Engineer: The target is bacterial 3-dehydroquinate dehydratase: MAKRILMVNGPNLNLLGTREPGIYGARRLDWIVAQVREQARVLGYELDAFQSNGEGDLVTRIGSSAGRYAGIVLNPAAYTHTSIALRDAIKAVGVPCVEVHLSNIHAREPFRQQSMTAGACIGIVGGFGWRSYVLALEGLVGWIESDAKPAKAPAGRRKPGRKAAPRVRKERT
The starting minibinder is: DNEEALRRILKLLDVDREYVSSVKVDVVPDSGGGYIAFMEIFTEKNGKPLLWANAIVKFDKDGKILSIKPSSPPKRYR

This is the structural model for those sequences.
Amino acid sequence: MAKRILMVNGPNLNLLGTREPGIYGARRLDWIVAQVREQARVLGYELDAFQSNGEGDLVTRIGSSAGRYAGIVLNPAAYTHTSIALRDAIKAVGVPCVEVHLSNIHAREPFRQQSMTAGACIGIVGGFGWRSYVLALEGLVGWIESDAKPAKAPAGRRKPGRKAAPRVRKERT
Amino acid sequence: DNEEALRRILKLLDVDREYVSSVKVDVVPDSGGGYIAFMEIFTEKNGKPLLWANAIVKFDKDGKILSIKPSSPPKRYR
Repeated sequence: MAKRILMVNGPNLNLLGTREPGIYGARRLDWIVAQVREQARVLGYELDAFQSNGEGDLVTRIGSSAGRYAGIVLNPAAYTHTSIALRDAIKAVGVPCVEVHLSNIHAREPFRQQSMTAGACIGIVGGFGWRSYVLALEGLVGWIESDAKPAKAPAGRRKPGRKAAPRVRKERT
Repeated sequence: DNEEALRRILKLLDVDREYVSSVKVDVVPDSGGGYIAFMEIFTEKNGKPLLWANAIVKFDKDGKILSIKPSSPPKRYR
């Protein structure tokens, strides 16, 4: 099994550190990606990171993850509240996914307090600013590497926690 | 090829090639026999990180670029 994590970031997250720092914090997305990549490396994982404003782009990126990534850290941004397509993509690929938010969505406007995507994820982390990504990564890796996983209701394919494969390198060309 | 895709992406981002420190590419099959490349572009100046950007590039089966879509780079990098 490849030791690769996919970090997926939805719309407008590329503007972090340039708007509303009281809500979203002062750190830019590229700085956050660097922190998550370094922590992934410490845990023995490569990180591929992705951001798009397009719902279809996010669906396609998640859809490409099966058999190639051990886990996903996903901040769906505004699509959290509306996207059945993302929810379905996460369920279809069967790759463990942790949903992440910079803010506590339950302390925001009522239309931001529900998640269409959380039910497809193994967990949720939010409210700790950029550290929410690091915590989500830690929780995800801990879940992936657990010897005694909870009994699961698979969406059509078993998800083993077994490590058997050497690292699979995906390289630029 | 990925080098031409990188050139075109850097032009769209208004970033000089000299600042590129590395490029990471994840390639997957696309329908119709082609490929999709998810590219991450890392830039730095004086050894310090400057920009992370990413793009989706579609290729046909012969490696010809069908489309380039840079994901939403920050406005001030254009």

Analyst: All structures and binding outcomes here are computed, not measured.

Engineer: Are the binder swaps K11A in helix 1 and S22E in strand 1 deleterious to binding?

Analyst: No, they are predicted to be neutral, so the start remains the baseline. Position 11 makes no steady contact either way. Binder E22 gains a salt bridge to target R37 while binder E40 loses its own, probably an even trade.

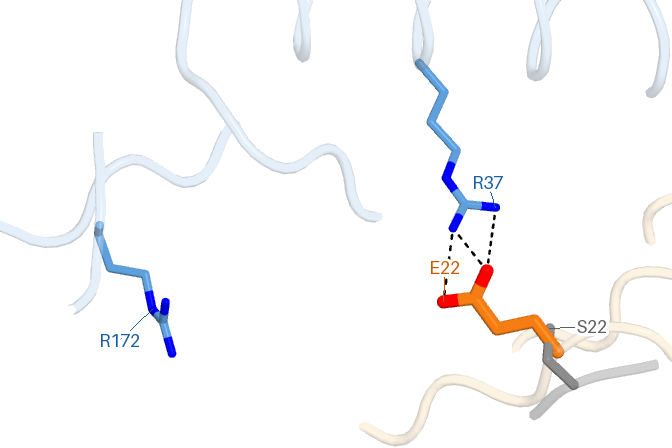
S22E near target R37 and R172, with the old side chain gray, the new one orange and target residues blue. Here and below, any dashes link polar atoms that lie close in one sampled model; the text goes by what most predictions agree on, which may be fewer bonds.

Engineer: Do the loop swaps S31K and K64N cost us anything?

Analyst: No, predicted binding holds, and the baseline stays. Neither position steadily touches the target, before or after.

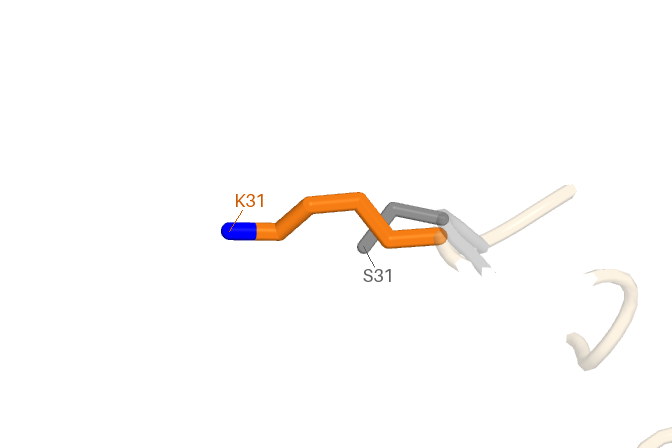
S31K, with no target residue near enough to draw.

Engineer: Categorise V23L with V25N in strand 1: affinity-enhancing, affinity-reducing or affinity-neutral.

Analyst: Strongly affinity-reducing, as modelled. Neither position has a steady target contact, yet the binder shifts and its W52 loses target A49 and F50. Replacing two strand-favoring valines may disturb the sheet.

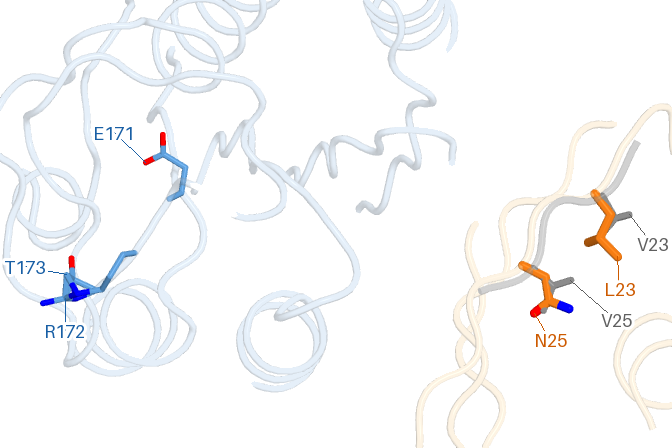
V23L and V25N with target E171, R172 and T173.

Engineer: Is K69Y, in strand 4, deleterious?

Analyst: Yes, it is predicted to be. The lysine lies against target D57 and forms a salt bridge, whereas the uncharged tyrosine finds no lasting partner. Binder S71 also loses its packing against target S52.

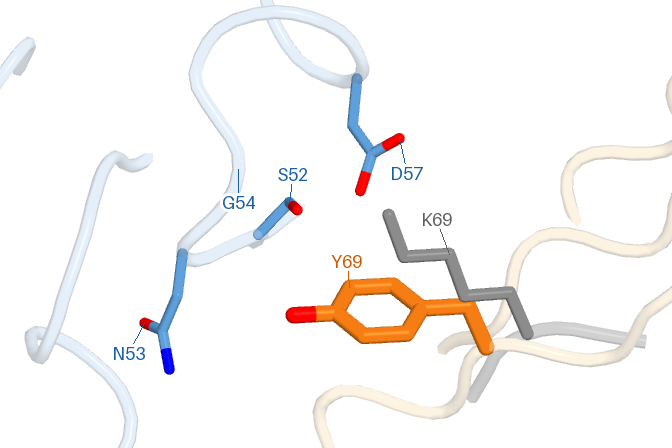
K69Y with target S52, N53, G54 and D57.

Engineer: Does W52K, in strand 3, cost us anything?

Analyst: Yes, much predicted binding is lost. The tryptophan covers target L29, D30, V33, A49, F50 and Q51; with lysine, the binder cannot be placed reliably. A flexible, charged chain probably suits this partly hydrophobic patch poorly.

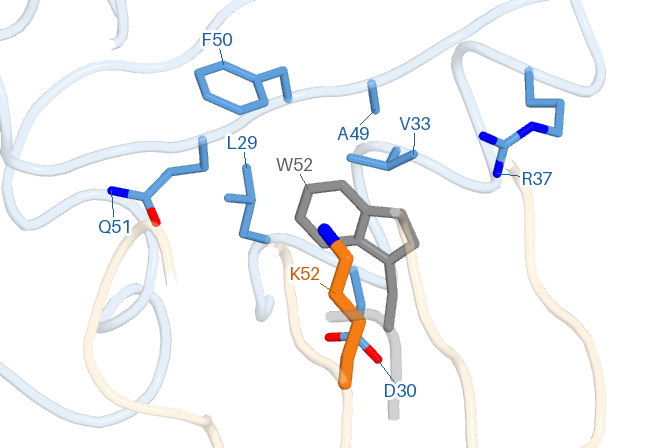
W52K with target L29, D30, V33 and F50.

Engineer: How would you categorise V23E in strand 1 with the loop swap P74S?

Analyst: Affinity-reducing, by prediction. Binder E23 makes no steady contact and S74 only grazes target N14, so the contacts don't explain the decline.

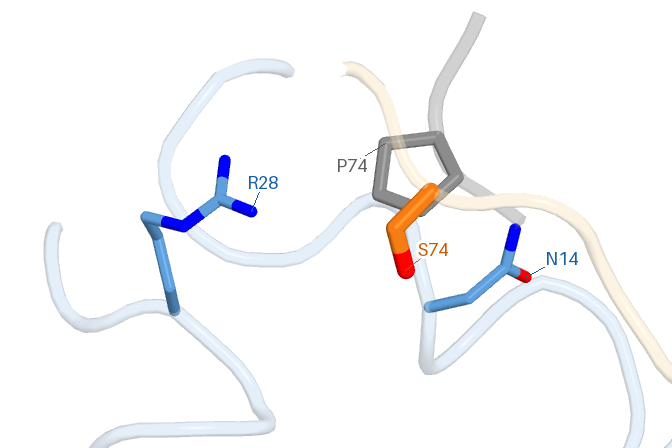
P74S with target N14 and R28.

Engineer: Is W52Q with the loop swap P73E deleterious?

Analyst: Yes, modelled binding weakens. Of the tryptophan's partners, glutamine keeps only target D30, and binder D26 loses its salt bridge to target R4. New contacts, including a backbone hydrogen bond from binder E73 to target N14, apparently don't compensate.

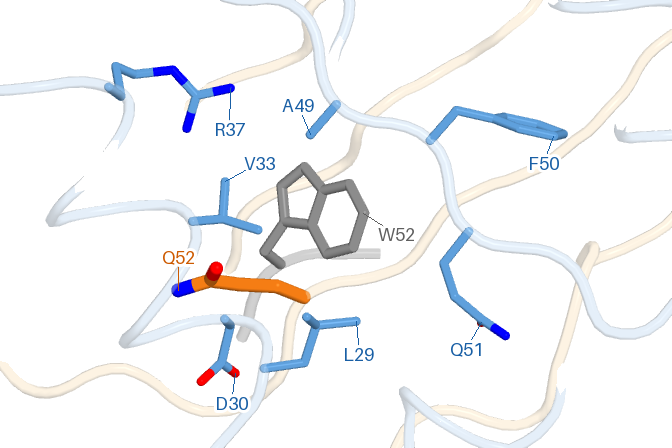
W52Q with target L29, D30, V33 and F50.

Engineer: Does W52Y cost us any binding?

Analyst: No, it brings a large predicted gain, and this design becomes the baseline. Tyrosine rests against only target L29 and D30, so broader contact is not the explanation. Perhaps a smaller aromatic ring with a polar tip fits this mixed surface better.

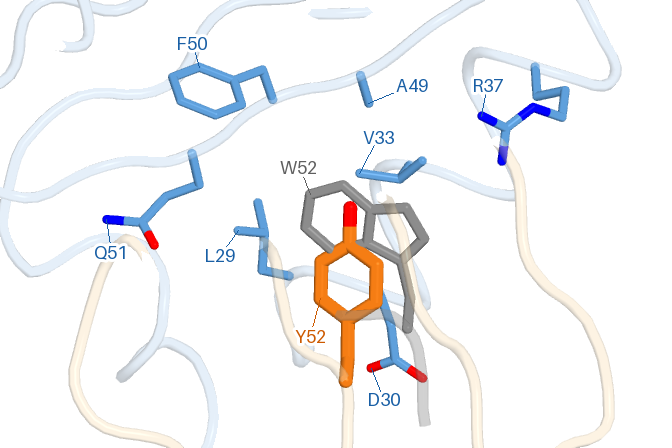
W52Y with target L29, D30, V33 and F50.

Engineer: Categorise F42N in strand 2 together with K69R.

Analyst: Affinity-enhancing in the prediction, so both join the baseline. Position 42 only brushes the target either way, and arginine preserves the salt bridge to target D57. Binder S72 gains a hydrogen bond to target N53, and binder Y77 meets target T18. Neither swap can be credited alone.

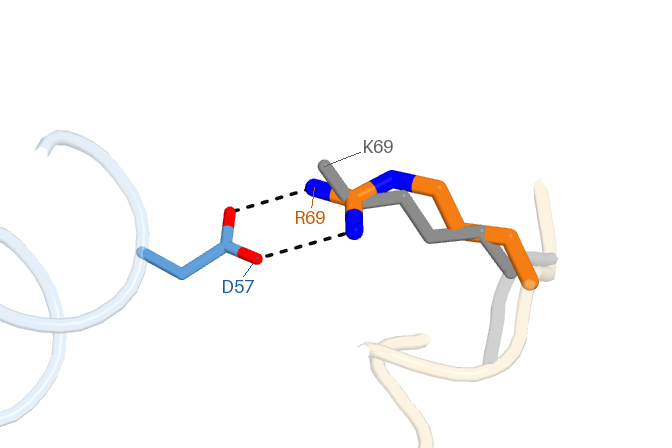
K69R with target D57.

Engineer: Are V28A in strand 1 and N54K in strand 3 deleterious?

Analyst: Yes, severely, as predicted, with no dependable bound arrangement. The valine sits against target S64 and R68, while the asparagine touches target F50 and hydrogen-bonds to the Q51 backbone. Alanine may be too small, lysine too long, or both.

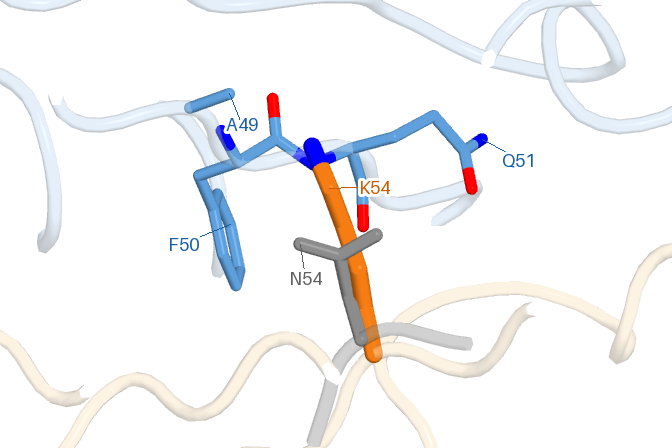
N54K laid onto the earlier design's pose, with target A49, F50 and Q51.

Engineer: Do F38H in strand 2 and the loop swap Y77I cost us anything?

Analyst: Yes, computed binding drops sharply, and the binder's placement becomes uncertain. Binder F38 lies against target F50 and R61, while binder Y77 touches target T18 and R28 and hydrogen-bonds to D30. Histidine is less hydrophobic than phenylalanine and isoleucine lacks tyrosine's ring and hydroxyl, so either could contribute.

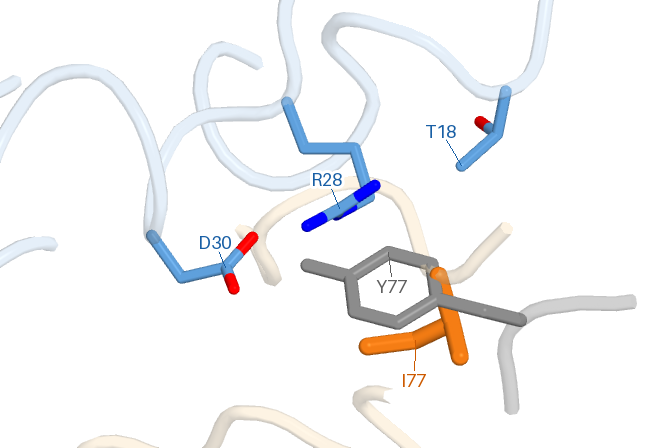
Y77I laid onto the earlier design's pose, with target T18, R28 and D30.

Engineer: Which category fits Y52L with N54D?

Analyst: Strongly affinity-reducing, the model predicts. Leucine loses the ring's contacts with target L29 and D30. Aspartate keeps target F50 and the Q51 backbone bond, but brings a charge beside a hydrophobic ring. Either change could be responsible.

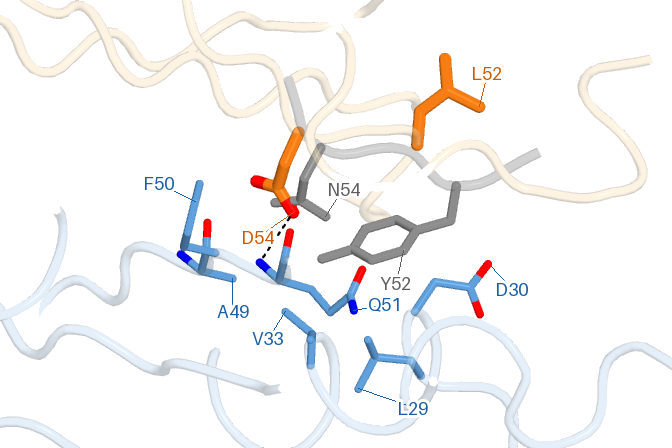
N54D and Y52L with target L29, D30, F50 and Q51.

Engineer: Is Y52R deleterious?

Analyst: Yes, weaker binding is expected. Arginine keeps target D30 and hydrogen-bonds to the A49 backbone, but loses L29. Together with the earlier swaps here, this suggests a preference for an aromatic ring.

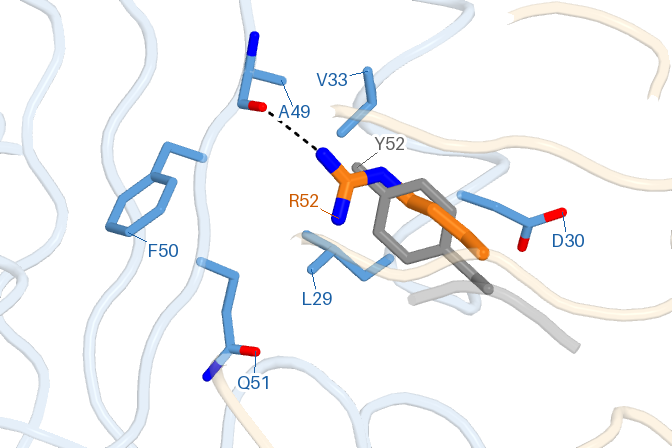
Y52R with target L29, D30 and A49.

Engineer: Is there a cost to V27D in strand 1 with E40Q in strand 2?

Analyst: Yes, a large predicted loss, with no trustworthy model of the complex. Glutamine cannot keep binder E40's salt bridge to target R37. Binder V27 bonds to target R68 through its backbone, which aspartate, a poor strand former, might unsettle. The effects can't be separated.

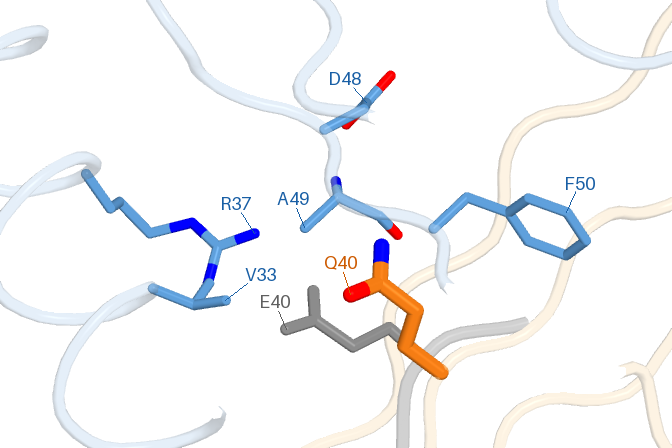
E40Q laid onto the earlier design's pose, with target R37, D48 and A49.

Engineer: Categorise F59Y in strand 3 with the loop swap K75I.

Analyst: Affinity-enhancing, as computed, and both enter the baseline. The lysine only skims target L15 and T18, whereas isoleucine settles against N14 and L29. Binder R76 gains a backbone hydrogen bond to target R28, though binder Y52 loses target L29. The new hydrophobic contact plausibly helps, but F59Y, despite making no steady contact, may contribute too.

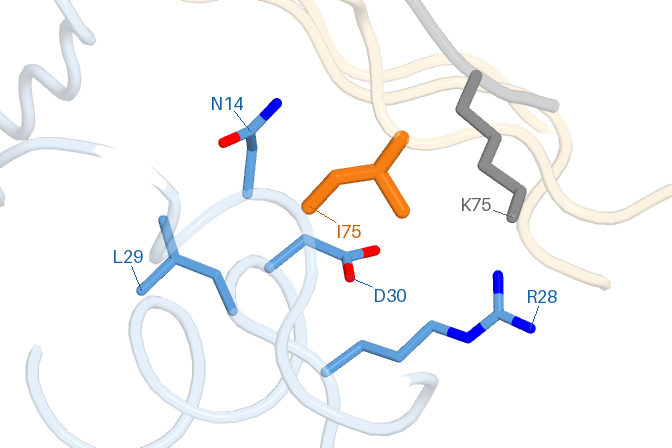
K75I with target N14, R28, L29 and D30, the old binder laid onto the new pose.

Engineer: Is S21W in strand 1 with F38E deleterious?

Analyst: Yes, the predicted harm is large, and no reliable binding position emerges. Binder S21 has no steady contact, while F38 rests on target F50, T60 and R61. Replacing that ring with a charge is the likelier cause, though the bulky tryptophan may matter.

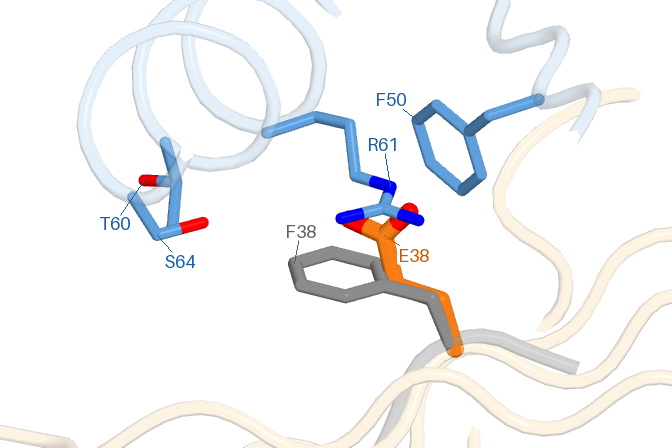
F38E laid onto the earlier design's pose, with target F50, T60, R61 and S64.

Engineer: Does R69V cost us anything?

Analyst: Yes, binding is predicted to weaken. Short, uncharged valine loses the salt bridge to target D57, and binder S72 loses its hydrogen bonds to target N53. As with K69Y, the positive charge seems to matter.

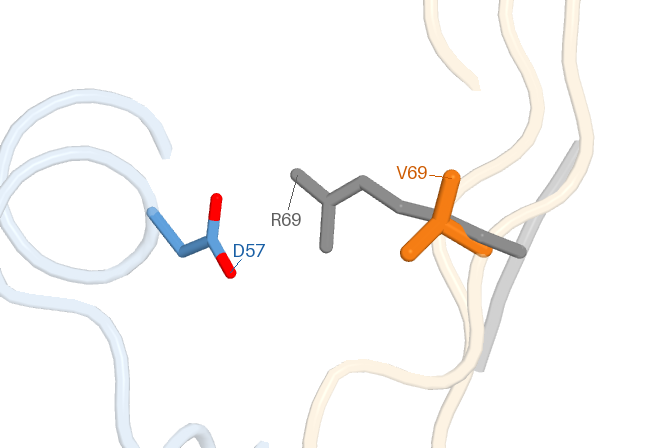
R69V with target D57.

Engineer: Categorise N54L with R69L.

Analyst: Strongly affinity-reducing, by prediction. Binder L54 touches target F50 and Q51, but its side chain cannot hydrogen-bond to the backbone there, and binder L69 loses target D57. Hydrophobic contact apparently cannot replace these polar links.

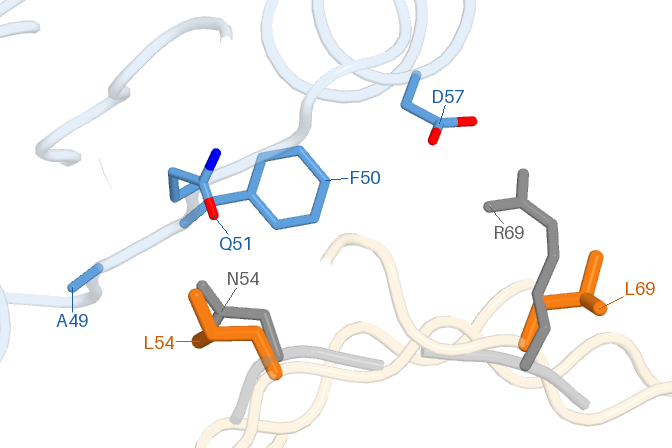
N54L and R69L with target A49, F50, Q51 and D57.

Engineer: Which design is best overall?

Analyst: The one carrying F42N, W52Y, F59Y, K69R and K75I. It is predicted to bind far better than the start, with a confidently modelled interface. Its sequence is: DNEEALRRILKLLDVDREYVSSVKVDVVPDSGGGYIAFMEINTEKNGKPLLYANAIVKYDKDGKILSIRPSSPPIRYR

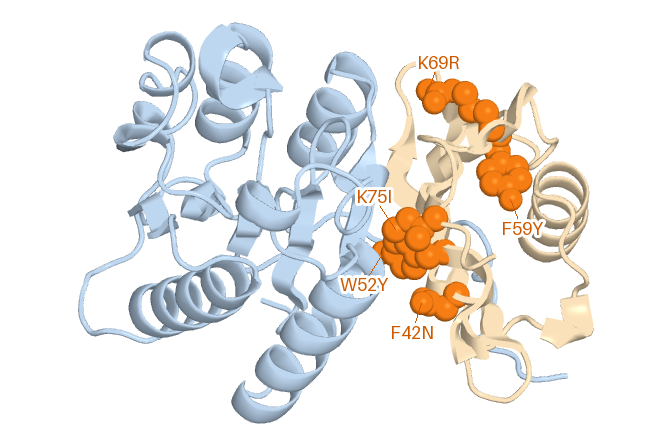
The whole final complex, target pale blue and binder pale orange, with side chains that differ from the start as orange spheres.

Engineer: What does this target want from a binder?

Analyst: The predictions favor a sheet that combines hydrophobic packing with specific polar links. Single swaps give the clearest guidance: an aromatic at binder position 52, preferably tyrosine, against target D30, and lysine or arginine at binder position 69 for target D57.

Paired swaps suggest, less firmly, keeping binder F38 on target F50, binder N54 for the target's Q51 backbone, binder E40 for target R37, and binder V28 against target S64 and R68. They also favor the binder's loop residues I75, against target N14 and L29, and Y77, against target R28 and D30. Binder K24, D26, I56 and S71 are supported by their contacts alone, with acidic D26 bridging target R4, R61 and R68.

The predictions disfavor non-aromatic side chains at binder position 52, uncharged ones at 69, and probably polar ones at 38. They also suggest leaving the valines of strand 1 in place, even those without a steady target contact.